The target was a bacterial histidine kinase, possibly a single domain of it. Its site was a largely nonpolar stretch of strands, edged by loops rich in aromatic residues.

Target sequence: MNRHSLRYFFATLFFISLSFQPDFSFAFRNLGAPVKEGISWGSYVGPGKTGRTDTIYVVLGRYKESVSLLAVHPDTGEIRQFDGPLPNEMGSWGFAVDQENRIYLGSYYHAHLLRFDPRTGMWEDLGRPAGESESFICALTTAPDGKIWGGTFPSAKLFSYDPKTGETKNLVALSIGDLE

Starting minibinder, 70 residues: MSKKEREKEELKEAMKRLREASKELREELKKEGNFDPIFNPKTLEAIKTSPKVRKAFRDFKKALQKFLSS

Co-folded model of the target and the binder:
């Protein structure tokens, strides 16, 4: 289906300027997909439903709302929006992909680690890997061994999450001596 | 100093600079009647628009990626 909004209206135009207004989300709806307006935290290329790296994700957030992923498939112009599982946890700058093509985001307010599976369109809340002192996961990356590492604000704590076991290590006390 | 040790020290420095930038931001928000990093729309906007904080975040992410890839 090619009712696609992106070719005619440049998603880049929206990405660059973005604090979305309610009237602007109406314009997205008229182009074939509902779009929740919000503050853009960034855009990233990542895996689509088939696992191929063919989808542009815009991470959206707004005060008192969940993080949302706007998934844009440039080859077809399809736009899908996936609201996160927690009503008061908006997005952040962290974006990482594991070896099973699941997408990880950090949240702002209480620094939750969230996982989105493009195959199912479903989210999981993986908890607060750096504890109650942290408001924001500001960095996420995938290590060569497949673990997800993240850094937090305001204390600049480190954590790792192992997608194979579900284990989280908070490295605050360990991060200086144990970053080997 | 080995490459890994140098990258570890660069990561520690980036973490320190992020903590310093966050402290400065929080103190400015407190002077304006805004509070600690518990949710507040003014805190969110300050984080997104502060050049110093944004640079500290980018440097932290880069240093972490470099350290983890070696």
């Amino acid at each position: 289906m090619n009712r696609h909004s992106l070719r005619y209206f440049f998603a880049t135009l929206f990405f660059i300027s973005l604090s979305f207004q309610p009237d602007f989300s109406f314009a997205f709806r008229n182009l074939g997909a509902p779009v929740k307006e919000g503050i853009s935290w960034g855009s990233y290329v990542g895996p689509g439903k088939t696992g191929r790296t063919d989808t542009i994700y815009v991470v959206l957030g707004r005060y008192k709302e969940s993080v949302s992923l706007l998934a844009v498939h440039p080859d077809t112009g399809e736009i899908r929006q996936f609201d996160g599982p927690l009503p008061n946890e908006m997005g952040s700058w962290g974006f990482a992909v594991d070896q099973e093509n699941r997408i990880y985001l950090g949240s702002y307010y209480h620094a939750h680690l969230l996982r989105f599976d493009p195959r199912t369109g479903m989210w999981e809340d993986l908890g607060r890997p750096a504890g109650e002192s942290e408001s924001f996961i500001c960095a996420l990356t995938t290590a060569p061994d497949g673990k997800i590492w993240g850094g937090t604000f305001p204390s600049a704590k480190l954590f790792s999450y192992d997608p194979k076991t579900g284990e989280t290590k908070n490295l605050v006390a360990l991060s200086i001596g144990d970053l080997e | 100093m080995s490459k890994k040790e140098r990258e570890k020290e660069e990561l520690k420095e980036a973490m320190k600079r992020l903590r310093e930038a966050s402290k400065e931001l929080r103190e400015e928000l407190k002077k304006e009647g805004n509070f600690d990093p518990i949710f507040n729309p003014k805190t969110l906007e300050a984080i997104k628009t502060s050049p110093k904080v944004r640079k500290a975040f980018r440097d932290f992410k880069k240093a972490l990626q470099k350290f983890l890839s070696s």

Binder helix 1 lay along target P154, A156 and L158, helix 2 faced W41, W93 and Y108, and helix 3 crossed the strands bearing C138, T141 and W149. All structures and outcomes here were computed, and none was measured at the bench. Each trial mutated the baseline, meaning the best design up to that point, and was compared with it.

In trial 1, the binder bearing T to Y at position 43 was predicted to perform about like the baseline, which was kept. On helix 2, T43 had only grazed target Y108. The tyrosine packed against target F153, but binder R19 and R26 lost their packing on target A156 and P154, respectively, so gain and loss may have cancelled.

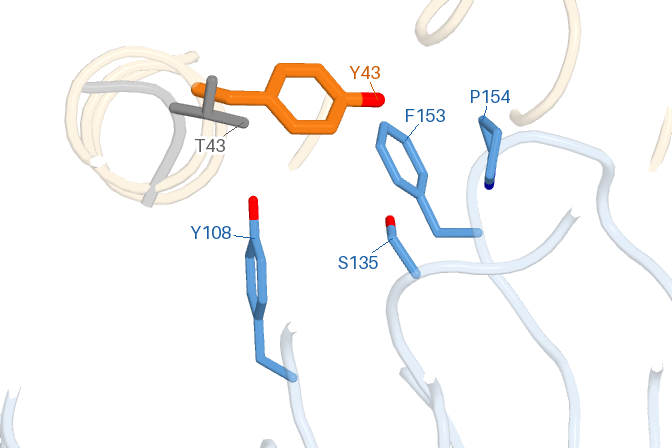
T to Y at position 43, with the old side chain gray, the new one orange, and target Y108, S135, F153 and P154 blue. Only one of the repeated predictions is pictured each time, with dashes for its possible hydrogen bonds; the description keeps to bonds found in a majority of the models.

Trial 2 altered the binder by I to Y at position 47, and its predicted grip loosened greatly. On helix 2, I47 had nestled against target W93 and F153. The variant could not be placed reliably, suggesting that a bulkier ring with a polar tip did not fit beside those aromatics.

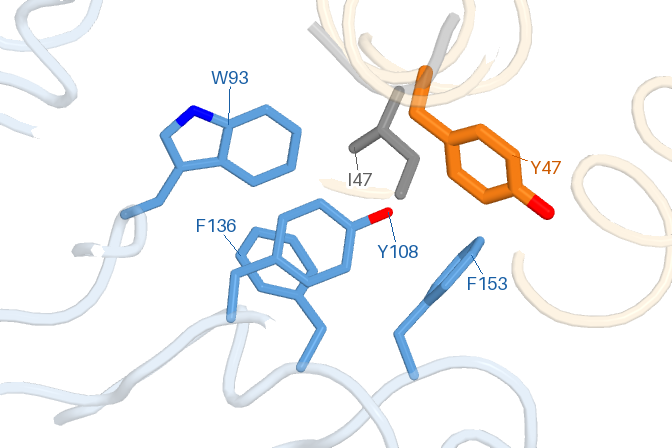
I to Y at position 47, with target W93, Y108, F136 and F153.

For trial 3, F to L at position 39, the prediction was weaker binding. F39, in the loop before helix 2, had rested on target Y109. Leucine only brushed target Y63 and Y109, and binder R26 lost its packing on target P154. The smaller side chain probably could not replace the broad contact between rings.

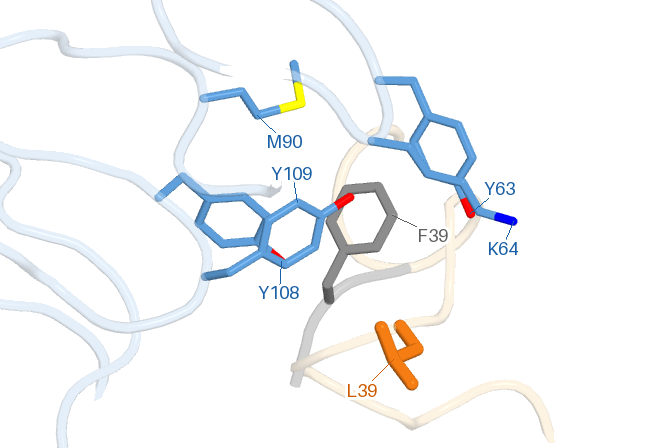
F to L at position 39, near target Y63, Y108 and Y109.

Under trial 4's mutation, L to A at position 11, the computed interaction was strongly disfavoured. L11 on helix 1 had made only glancing contact with target L158 and L179, yet the variant had no dependable placement. Such light contacts did not explain the loss; the leucine may have supported the binder's own fold.

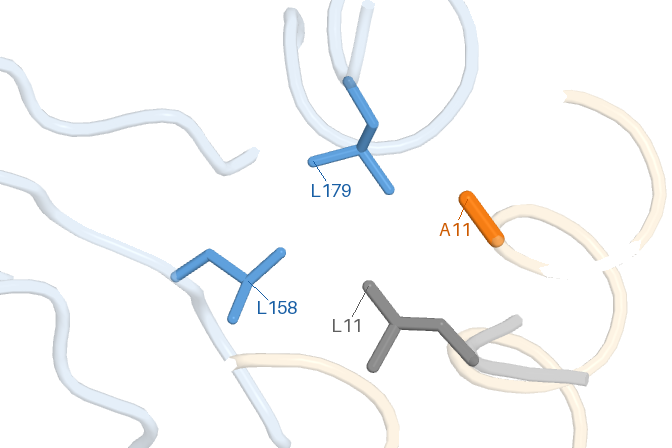
L to A at position 11, overlaid on the baseline pose beside target L158 and L179.

Trial 5 made F to M at position 39, and predicted affinity decreased relative to the baseline. Methionine still packed on target Y109, although binder I47 came away from target W93. A flexible chain may have steadied this loop less well than a rigid ring.

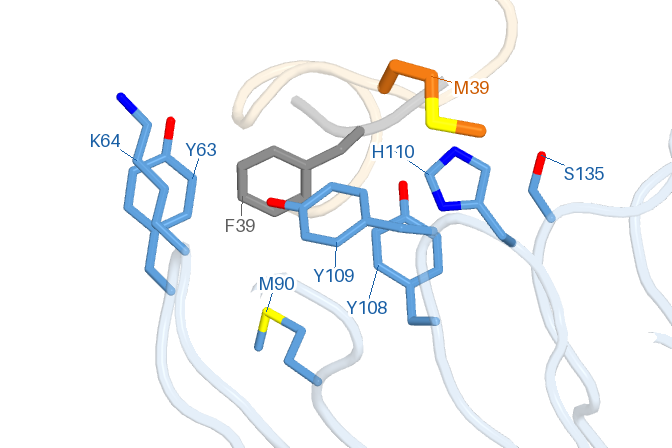
F to M at position 39, with target Y108, Y109, H110 and S135.

In trial 6, the binder bearing F to L at position 60, Q to Y at position 65 and L to K at position 68 was predicted to fall far short of the baseline. Along helix 3, F60 had covered target C138, G151 and L158, Q65 had met T141, and L68 had lain against A143 and W149. No trustworthy pose emerged. Lysine on a nonpolar patch was a plausible liability, but the mutations' effects could not be separated.

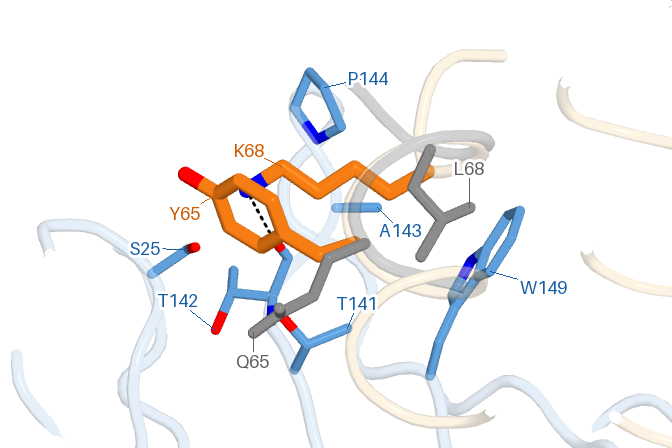
L to K at position 68 and Q to Y at position 65, with target T141, A143, P144 and W149.

Trial 7 changed L to M at position 11, and the modelled hold became much looser. Leucine's faint contacts with target L158 and L179 gave way to an uncertain pose. Since methionine is also nonpolar and similar in size, leucine's branched shape may have mattered.

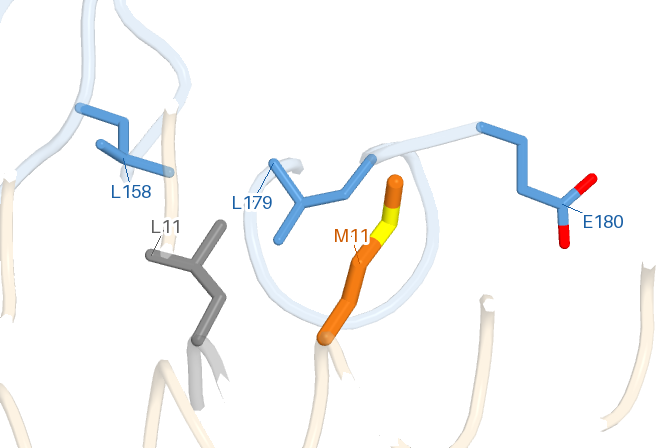
L to M at position 11, superimposed on the baseline pose with target L158, L179 and E180.

The trial 8 variant, L to K at position 18, was expected to bind far worse. L18 on helix 1 had packed against target A156, and the variant found no convincing position. Burying a charge against alanine's methyl group would likely cost hydration with nothing in return.

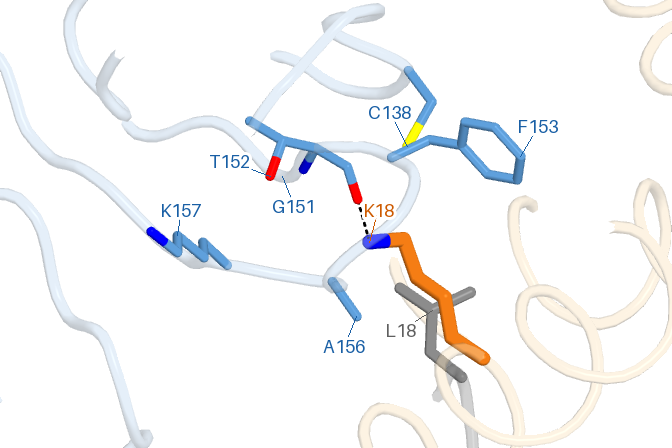
L to K at position 18, near target F153, A156 and K157.

With F to K at position 60 in trial 9, the predicted interaction was heavily disfavoured. The ring had sat on target C138, G151 and L158, whereas the lysine variant could not be located with confidence. That patch offered no counter-charge, which probably made lysine costly to bury.

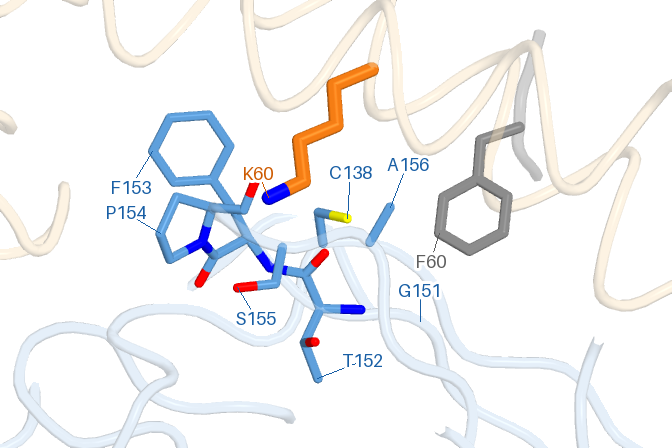
F to K at position 60, laid onto the baseline pose by target C138, G151 and F153.

Trial 10 combined N to F at position 40, E to D at position 45 and F to I at position 67; computed affinity dropped below the baseline's. Loop residue N40 had skimmed target Y108, E45 on helix 2 had no stable partner, and F67 on helix 3 had leaned on target L179. The new pose was too uncertain to interpret, and no single mutation could be blamed.

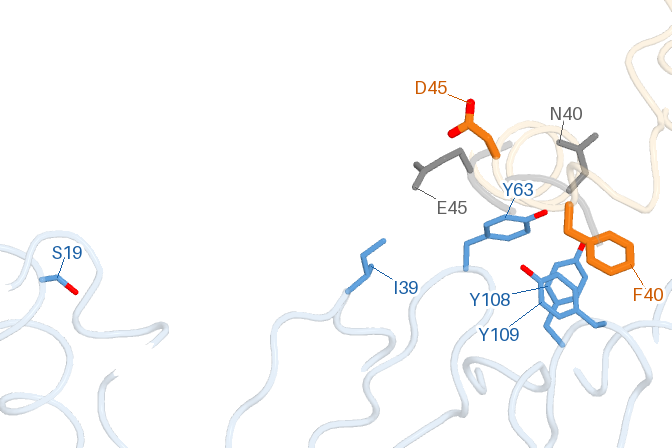
N to F at position 40 and E to D at position 45, with target Y63, Y108 and Y109.

In trial 11, the binder carrying F to D at position 60 was predicted to underperform the baseline by a wide margin. No reliable arrangement replaced the ring's packing on target C138, G151 and L158. Together with the lysine result, this suggested that the patch disfavoured charge of either sign.

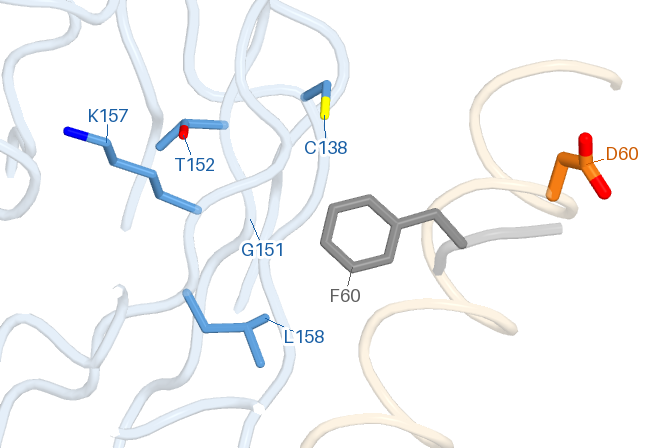
F to D at position 60, overlaid on the baseline pose with target C138, G151 and L158.

Trial 12 altered the loop by P to L at position 37, leaving the predicted grip about as it was. Both residues only grazed target Y108, so leucine apparently found nothing new to cover. Binder R19 and R26 lost their packing on target A156 and P154 at little evident cost. The mutation was not kept.

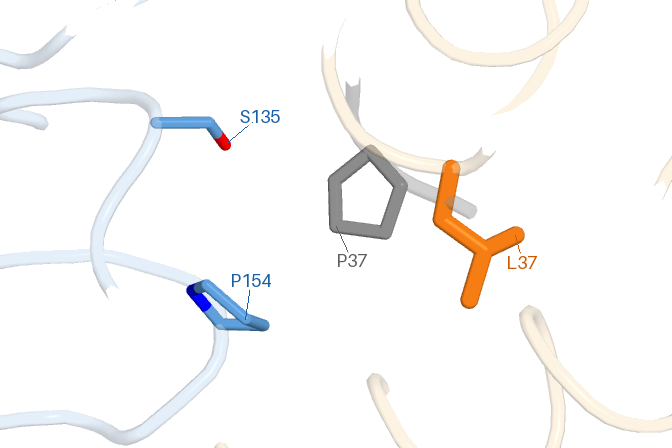
P to L at position 37, beside target S135 and P154.

For trial 13, K to E at position 12, the prediction was better binding, and the variant became the baseline. K12 on helix 1 had packed on target I176. Glutamate made no steady target contact, while binder P41 gained packing on target Y109. The local contacts did not explain the gain; the charge reversal may have acted through the helix or through longer-range electrostatics.

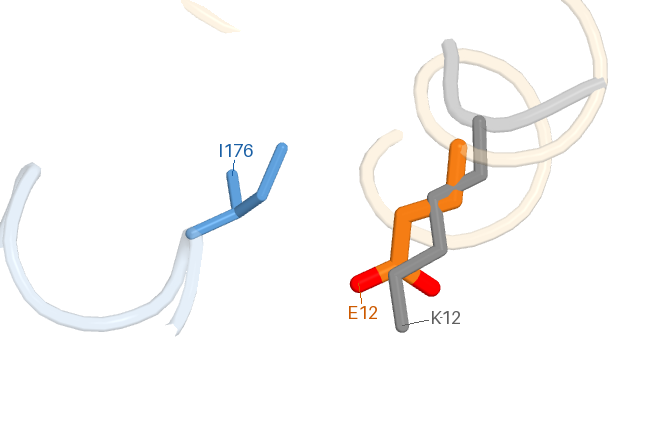
K to E at position 12, next to target I176.

Under trial 14's F to R at position 39, the modelled interaction was disfavoured. In the new baseline, F39 lay against target Y109, H110 and S135. Arginine instead made a backbone hydrogen bond to target Y63. Binder I38 gained packing on target H110, but lost it on P154 along with backbone hydrogen bonds to Y108 and S135. The ring seemed to hold the loop in register.

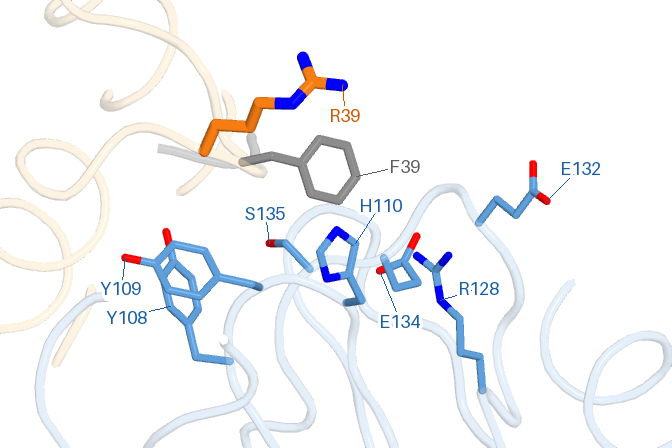
F to R at position 39, with target Y108, Y109, H110 and S135.

Trial 15 made F to W at position 60, and predicted affinity fell far below the baseline's. Phenylalanine had fitted against target G151 and L158, but the tryptophan variant had no credible pose. The larger ring system probably overfilled the space.

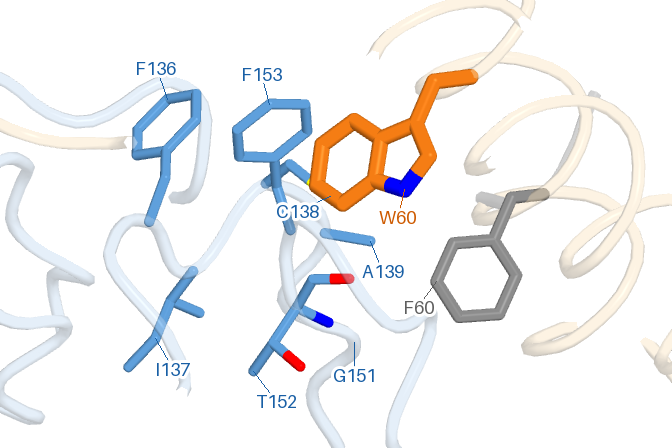
F to W at position 60, superimposed on the baseline pose among target C138, A139, G151 and F153.

In trial 16, the binder bearing M to W at position 15 was predicted to do much worse than the baseline. M15 on helix 1 had rested against target L158, and the variant's placement was unresolved. A rigid indole may have clashed where slender methionine could bend to fit.

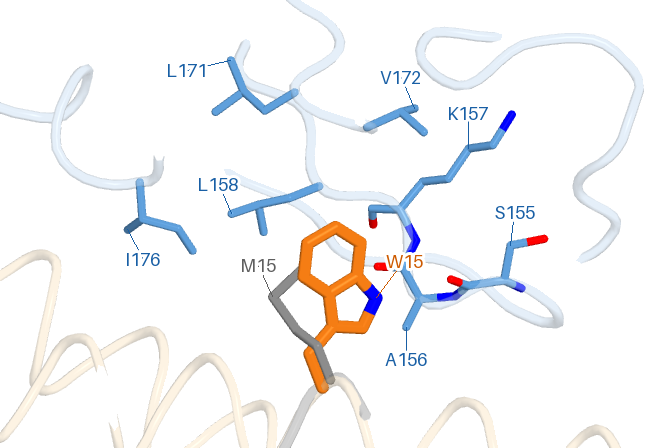
M to W at position 15, laid onto the baseline pose near target A156, L158 and I176.

Trial 17 changed N to E at position 40, and the predicted grip tightened greatly, so the mutation joined E12 in the baseline. Both loop residues made a backbone hydrogen bond to target Y108. Binder I47 gained packing on target F136, while binder S22 lost its hydrogen bond to the target P154 backbone and binder F39 left target Y109. These shifts did not account for so large a gain; glutamate may have favoured a useful loop shape.

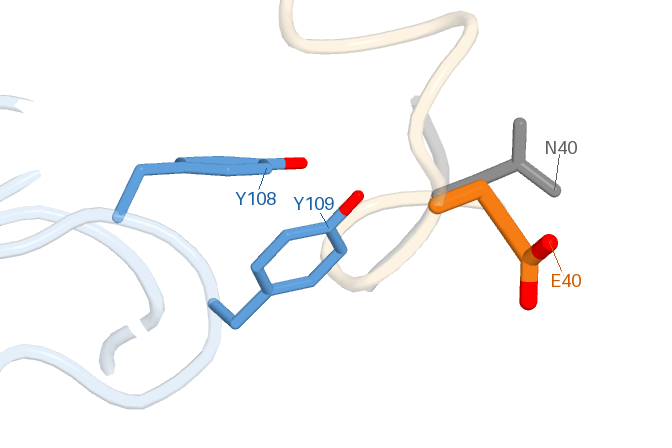
N to E at position 40, beside target Y108 and Y109.

The trial 18 variant, with K to F at position 48, F to L at position 60 and S to N at position 69, was expected to bind better and became the baseline. On helix 2, K48 had packed on target I39 and W93; phenylalanine met W41 and W93, plausibly a better match for tryptophan rings. Position 60 traded target L158 for A139 and kept G151, while position 69, at the end of helix 3, still only brushed target P144.

Elsewhere, binder L11 settled onto target L158 and binder S22 regained its hydrogen bond, although binder I47 and L64 left target F136 and L158, respectively. No mutation could be credited alone. Leucine at position 60 was evidently tolerable here, hinting that trial 6 suffered from its other mutations or its different background.

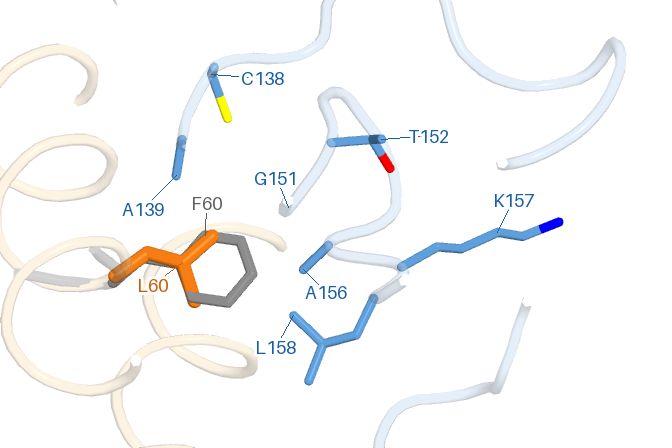
F to L at position 60, with target C138, A139, G151 and L158.

This design was the best overall, carrying E12, E40, F48, L60 and N69. It had a confidently modelled interface and was predicted to bind far better than the starting design.

Final sequence: MSKKEREKEELEEAMKRLREASKELREELKKEGNFDPIFEPKTLEAIFTSPKVRKAFRDLKKALQKFLNS

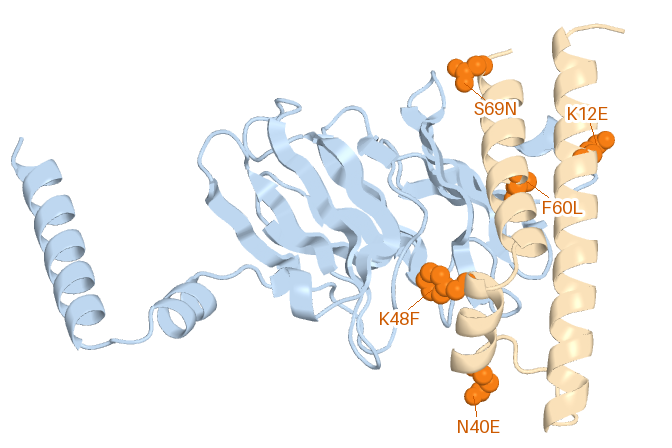
The final complex, with the target pale blue, the binder pale orange and side chains that differed from the start as orange spheres.

The predictions favoured a closely fitted nonpolar face. Binder L11, M15 and L18 covered the region of target A156, L158 and I176, while binder L44, I47, F48 and F57 engaged the aromatic surface around target W41, W93 and F153. Binder L60, L64, F67 and L68 followed the strands around target A139, T141, W149 and G151. Of these, L44, F57 and L64 were never varied, so their roles rested on contacts alone. In the loop, the preference was for phenylalanine at position 39, flanked by backbone hydrogen bonds to target Y108 and S135. Glutamate was favoured at positions 12 and 40, for reasons the contacts left unclear.

Position 60 appeared to need a nonpolar side chain no larger than phenylalanine, and position 11 did best as leucine. The predictions argued against charge at position 60, lysine at 18, leucine, methionine or arginine at 39, and oversized rings at 15, 47 and 60.